Single substitutions in a nanobody against ImpA

The target was the bacterial protein ImpA: MNPPFDIPAVDTKPVSNMYSDKVPAGFPSPAADYAERPLDLNDYCIKKPAATFFVRAQGDSMRGVGIYDNDLLVVDRSLSAAHRRIVIAVVDGEFTVKRLDLSDPDRPVLRAENPEYQDIHLKDGNELQIFGVVRNVIHSTLDV

The starting nanobody, numbered sequentially rather than by an antibody scheme, was: EVQLVESGGGLVQAGGSLRLSCVASGITIENLLLAWYRQPPGNERDWVATIALDYTKYADSVKGRFTVSRDNAKNTLYLQMNSLEPEDTATYYCWDQLYNIWGQGTLVTVSS

Predicted starting complex, target first:
């Protein structure tokens, strides 16, 4: 993904652009039925702005699900940290991105999605602090 | 240039309070994951607290005594430290996860 600098993050008006009708109205709106809307990356990735924050992925432990080192992660606190979701957690003061395994809710496991990495098995007394669910991954191709 | 600058450290008696500040420039902190760490003399850096949006978490050693907060209008992260103990003596650093930027640190000394 190119660096997001021409994306109108501070521009609240969409520019005229191509789009598909995703949500047909029960009656036509003046613009939606006849014009293509611009793709606005903020609308695509940020569903709840007040609940959204950004982090960088560190390391390769999630490579098996398409998350690479230094990818930009869009994290959403409005999503529940449910079984099998990819989460941002702090374990003993270290930030990590893992798949949450709540097969045993009393013994959570943070799963790596890379066979070269070990899962983090949490015991009584270990701190598991989940900061949100990863909604989107943005991978820049300019640094490869 | 992205910078984090801590201030507010100093010498304080056990049981006292301090408020640390971390002023950010070159980035807007509102939607970032931010943390406080501390490095006691001769020891490794330890995690203290993390904030993302309004969500906060604390190391067990400081829970109930320390409060992390931010003021988005001032682009500033705070650490309110109450009921200080000699074991809290350390250099305190703020950290921004997105750019992996550390401040220079501010020394807190808690005397008996």
């Amino acid at each position: 993904m190119n660096p997001p600098f021409d994306i109108p993050a501070v521009d609240t008006k969409p520019v005229s652009n191509m789009y598909s009708d995703k949500v047909p109205a029960g009656f036509p709106s003046p613009a939606a039925d006849y014009a293509e809307r611009p793709l606005d990356l903020n609308d695509y990735c940020i569903k709840k702005p007040a609940a959204t924050f950004f982090v960088r992925a560190q390391g390769d432990s999630m490579r098996g699900v398409g998350i690479y080192d230094n990818d930009l992660l869009v994290v959403d606190r409005s999503l529940s940290a449910a079984h099998r979701r990819i989460v941002i957690a702090v374990v003993d003061g270290e930030f990590t991105v893992k798949r949450l395994d709540l097969s045993d809710p009393d013994r959570p496991v943070l799963r790596a999605e890379n066979p070269e990495y070990q899962d983090i098995h949490l015991k009584d007394g270990n701190e598991l602090q989940i900061f949100g669910v990863v909604r989107n991954v943005i991978h820049s191709t300019l640094d490869v | 240039e992205v910078q984090l600058v801590e201030s507010g450290g100093g010498l304080v008696q056990a049981g006292g309070s301090l408020r640390l500040s971390c002023v950010a420039s070159g980035i807007t902190i509102e939607n970032l994951l931010l943390a406080w760490y501390r490095q006691p003399p001769g020891n490794e850096r330890d995690w203290v607290a993390t904030i993302a949006l309004d969500y906060t978490k604390y190391a067990d050693s400081v829970k109930g005594r320390f409060t992390v907060s931010r003021d988005n209008a001032k682009n500033t992260l705070y650490l309110q430290m109450n009921s200080l103990e000699p074991e809290d003596t350390a250099t305190y650093y703020c950290w921004d996860q997105l750019y992996n930027i550390w401040g220079q640190g501010t020394l807190v000394t808690v005397s008996s």

All structures and binding outcomes here were computed, and none was measured in an assay.

The first step, L98->F in CDR3, appeared in the model to leave the binder better at binding the target. Leucine had rested against target F54, V55 and R56. Phenylalanine kept those contacts and also reached L72, probably covering this largely hydrophobic strand surface more fully. The variant became the reference, the design on which further substitutions were made and judged.

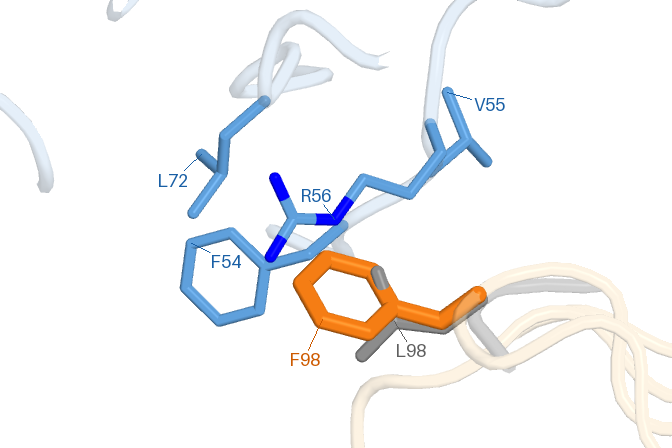
L98->F, with the old side chain in gray, the new one in orange, and target F54, V55, R56 and L72 in blue. Only one of the repeated predictions is pictured each time, with dashes for its possible hydrogen bonds; some don't hold up in repeat predictions, and the text doesn't count them.

For Q97->Y, next door, predicted affinity fell far below that of the reference. Glutamine had touched target V55 and F95 and hydrogen-bonded to the backbone of R56. The variant could not be placed reliably, so poor accommodation of the ring is only a guess.

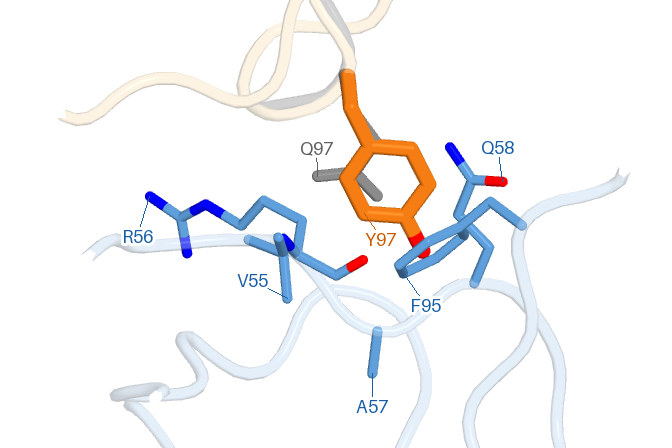
Q97->Y laid onto the earlier pose, near target V55, R56 and F95.

The N31->S variant, altered in CDR1, roughly kept its predicted affinity. Serine gave up asparagine's hydrogen bond to the target T52 backbone but retained the packing and main-chain hydrogen bond with target F54, suggesting that the T52 bond was dispensable. The reference kept asparagine.

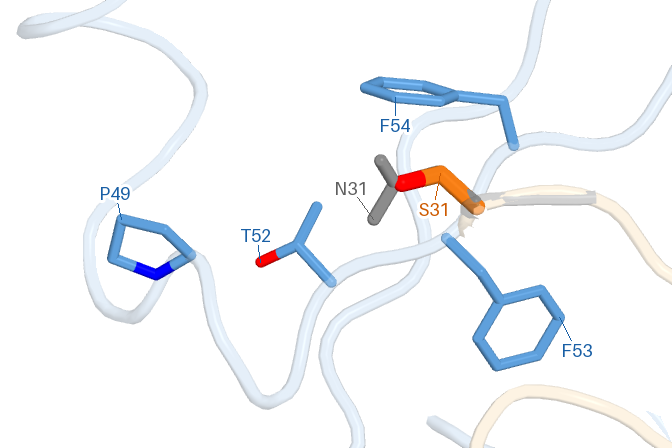
N31->S beside target P49, T52, F53 and F54.

Carrying Y55->E in CDR2, the binder was predicted to interact far more weakly than the reference. Tyrosine had lain against target R77 and F131 and hydrogen-bonded to Q129. No dependable pose emerged for glutamate, though a charge beside the F131 ring may have been costly.

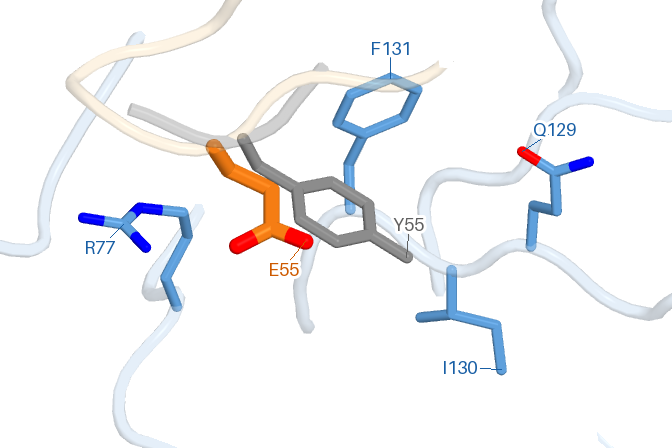
Y55->E with target R77, Q129 and F131.

In the model, L33->V in CDR1 left the binder worse at binding. Leucine had contacted target F53, V55 and F95, and the shorter valine no longer reached V55, which probably loosened this hydrophobic cluster. Elsewhere, binder L53 lost target R77 and binder D60 approached the like-charged target E127, although binder F98 gained a backbone hydrogen bond to target R56.

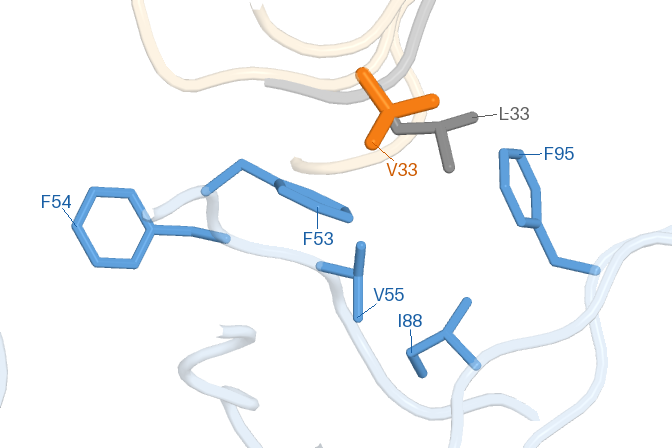
L33->V among target F53, V55 and F95.

With Y55->S, computed affinity declined steeply from the reference. Serine touched and hydrogen-bonded to target R77, and binder D54 gained a salt bridge to that arginine, but the contacts with target F131 and Q129 disappeared. The new polar interactions apparently could not replace nonpolar packing on F131.

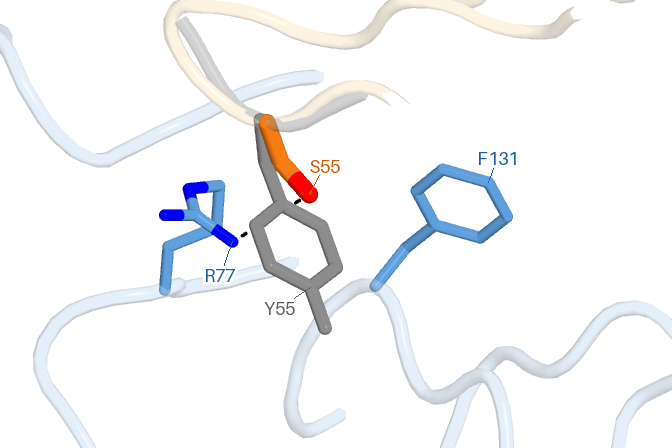
Y55->S near target R77 and F131, with the old binder laid onto the new pose.

The N31->F variant lost predicted affinity. Like serine, phenylalanine kept the interactions with target F54 and dropped the bond to T52, so that bond alone hardly explains the difference. Binder L33 also lost contact with target F95, hinting that the bulky ring disturbed nearby packing.

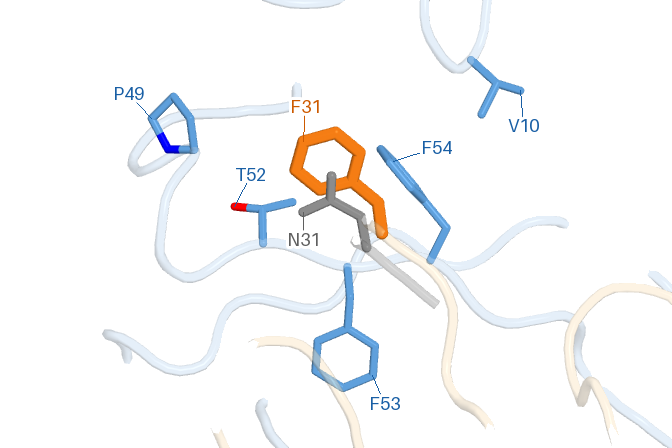
N31->F beside target V10, P49, T52 and F54.

Carrying Y55->V, the binder formed a modelled interaction far weaker than that of the reference. With no trustworthy pose, what became of tyrosine's contacts with target R77, Q129 and F131 was unclear. Valine branches right beside the backbone and may have fitted this part of the loop poorly.

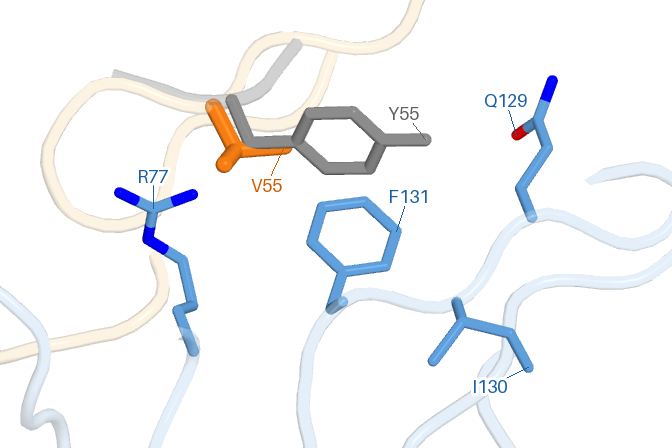
Y55->V near target R77, Q129 and F131.

The next step, Y55->A, appeared in the model to improve binding. Alanine lost the hydrogen bond to target Q129 but still touched R77 and F131, while binder D54 formed a salt bridge with target R77. Serine had allowed the same bridge without holding F131, so the advantage plausibly lay in having both. This became the reference, carrying A55 and F98.

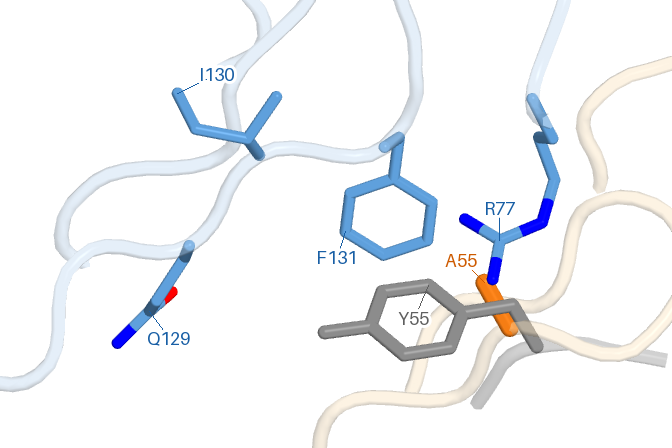
Y55->A with target R77, Q129 and F131.

When L33->V was repeated on this background, predicted affinity dropped far below the new reference. Valine again kept target F53 and F95 and lost V55, reinforcing the idea that leucine's reach mattered. The contacts did not explain why the penalty was larger this time.

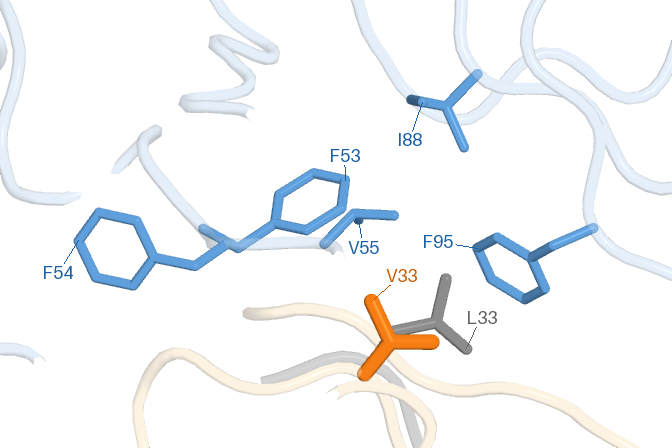
L33->V in the A55 background, among target F53, V55 and F95.

The D54->Y variant, in CDR2, lost a great deal of predicted affinity. Aspartate had supplied the salt bridge to target R77, which a neutral tyrosine cannot make. That loss is a likely cause, although the variant's placement was too uncertain to interpret.

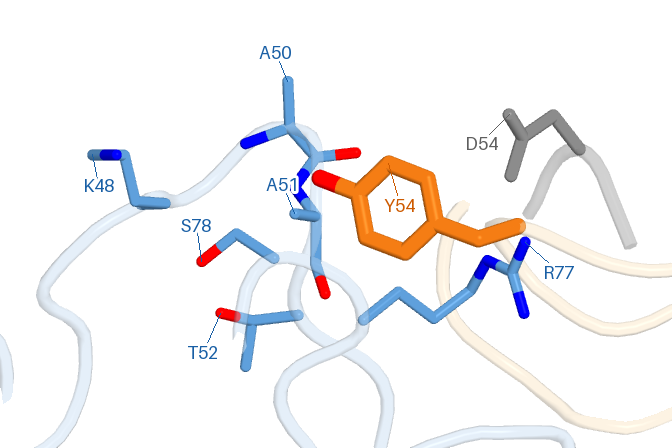
D54->Y laid onto the earlier pose, near target A50, A51 and R77.

With L53->F in the same loop, the computed interaction was much weaker than the reference's. Leucine had fitted against target A51, T52, F53 and R77, whereas the ring traded R77 for A50. Binder A52 and A55 both came away from target F131, so the extra bulk seems to have unseated its neighbours.

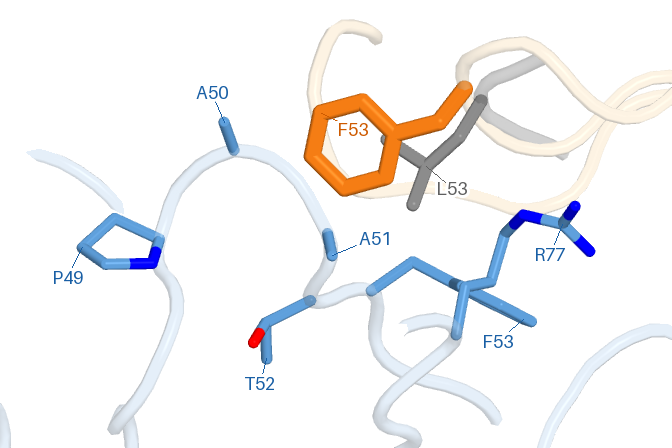
L53->F against target A50, A51, T52, F53 and R77.

In the model, K57->I in CDR2 made the binder better at binding. Lysine had formed a salt bridge with target E127 and touched Q129 and F131. Isoleucine gave up the bridge, kept the other contacts and picked up target V90, which binder W47 ceased to touch. A branched hydrocarbon presumably suited the V90 and F131 surface better than a charged side chain. I57 joined A55 and F98 in the reference.

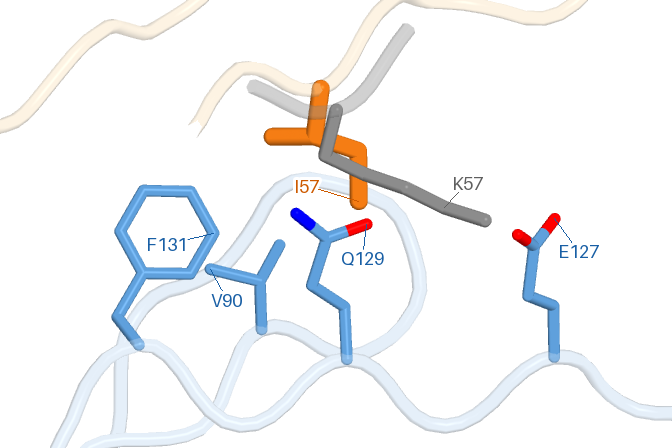
K57->I with target V90, E127, Q129 and F131.

For F98->Q, the prediction was a large decline in affinity from the reference. Where phenylalanine had spanned target F54, V55, R56 and L72, glutamine touched only L72. A flexible polar amide was apparently a poor replacement for a broad nonpolar face.

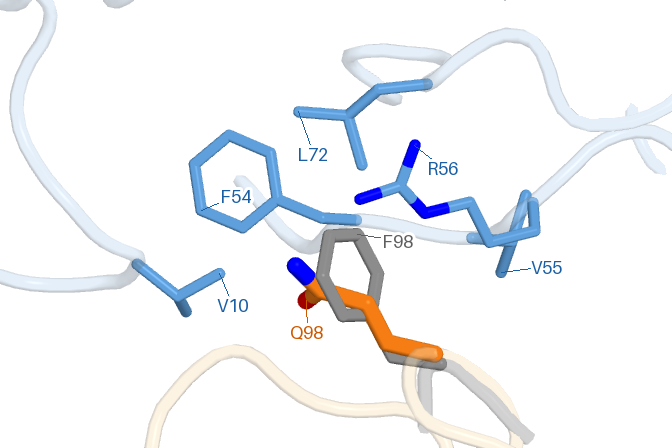
F98->Q beside target F54, V55, R56 and L72.

The Q97->D variant suffered a large loss of predicted affinity. Like glutamine, aspartate touched target V55 and hydrogen-bonded to the R56 backbone. However, binder F98 lost target F54 and V55, while binder N31 gained a hydrogen bond to the target P49 backbone. The shorter, charged side chain may have kept its own bond at the expense of the adjacent ring's packing.

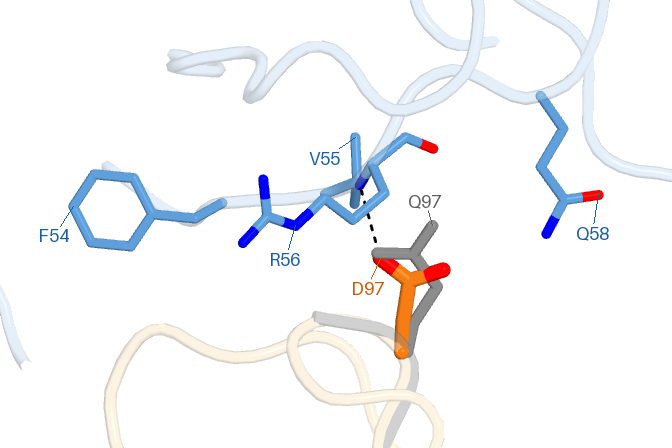
Q97->D near target F54, V55 and R56, with the old binder laid onto the new pose.

Carrying F98->V, the binder was expected to hold the target more weakly than the reference did. Valine still touched target F54, V55 and L72, but a backbone hydrogen bond replaced its packing on R56. The pose shifted, with binder Q97 now against target R56 and binder N31 hydrogen-bonded to the target P49 backbone. The smaller side chain probably buried less surface.

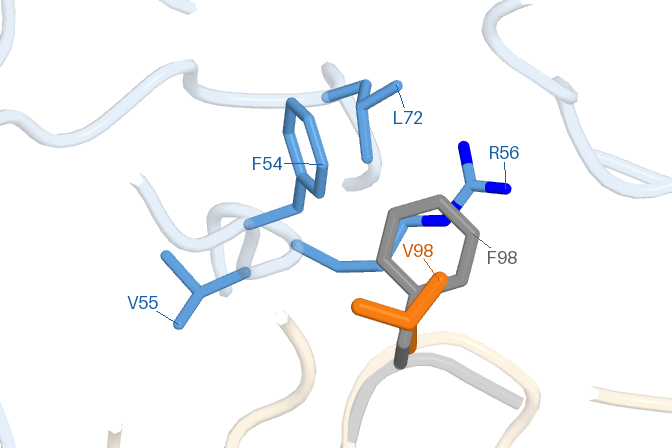
F98->V with target F54, V55, R56 and L72.

In the model, I57->Q left binding about the same. Glutamine kept isoleucine's contacts with target V90 and F131, lost Q129, and added a hydrogen bond to the V90 backbone. Reaching V90 with an uncharged side chain may therefore have mattered more than strict hydrophobicity. The reference kept isoleucine.

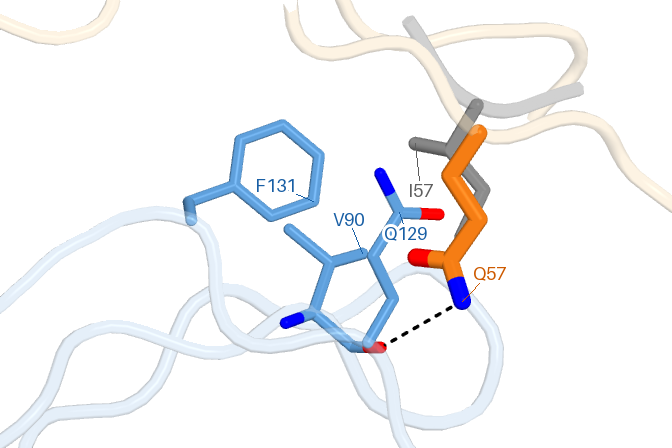
I57->Q beside target V90, Q129 and F131.

When D54->Y was repeated with I57 in place, computed affinity fell far below the reference. Tyrosine made no stable contact with the target, and the salt bridge to target R77 was gone. Binder Q97 gained contact with target F95, apparently too little to compensate.

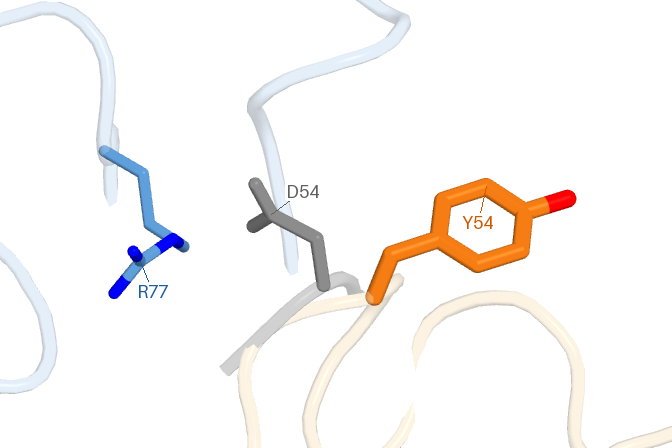
D54->Y in the I57 background, with target R77.

The best design combined L98->F, Y55->A and K57->I. It had a confidently modelled interface and was predicted to bind far better than the starting nanobody. Its sequence was: EVQLVESGGGLVQAGGSLRLSCVASGITIENLLLAWYRQPPGNERDWVATIALDATIYADSVKGRFTVSRDNAKNTLYLQMNSLEPEDTATYYCWDQFYNIWGQGTLVTVSS

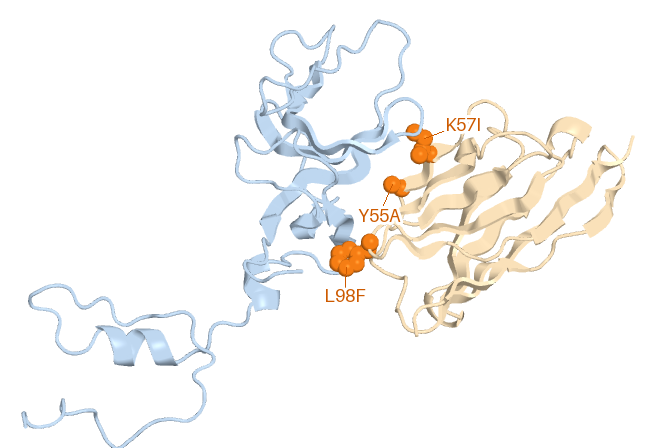
The final complex, with the target in pale blue, the binder in pale orange, and binder A55, I57 and F98 as orange spheres.

The predictions favored a binder that covered two largely hydrophobic areas of ImpA's strands. Around target F53, F54, V55 and L72, they preferred a broad aromatic side chain at binder position 98, leucine's reach at 33, and glutamine at 97 bonding to the target R56 backbone. Binder position 31 paired through its main chain with target F54 and accepted either asparagine or serine.

Around target V90 and F131 and nearby R77, they favored a closely seated CDR2, with binder T50 and A52 against target F131, leucine at 53, aspartate at 54 for the salt bridge, alanine at 55, and isoleucine or glutamine at 57. They disfavored the aromatic replacements tried at binder positions 31, 53, 54 and 97, valine at 33, aspartate at 97, and smaller or polar residues at 98. At binder position 55, glutamate, serine and valine all fared badly, so simply shrinking the tyrosine was not enough: the preferred side chain was both very small and nonpolar.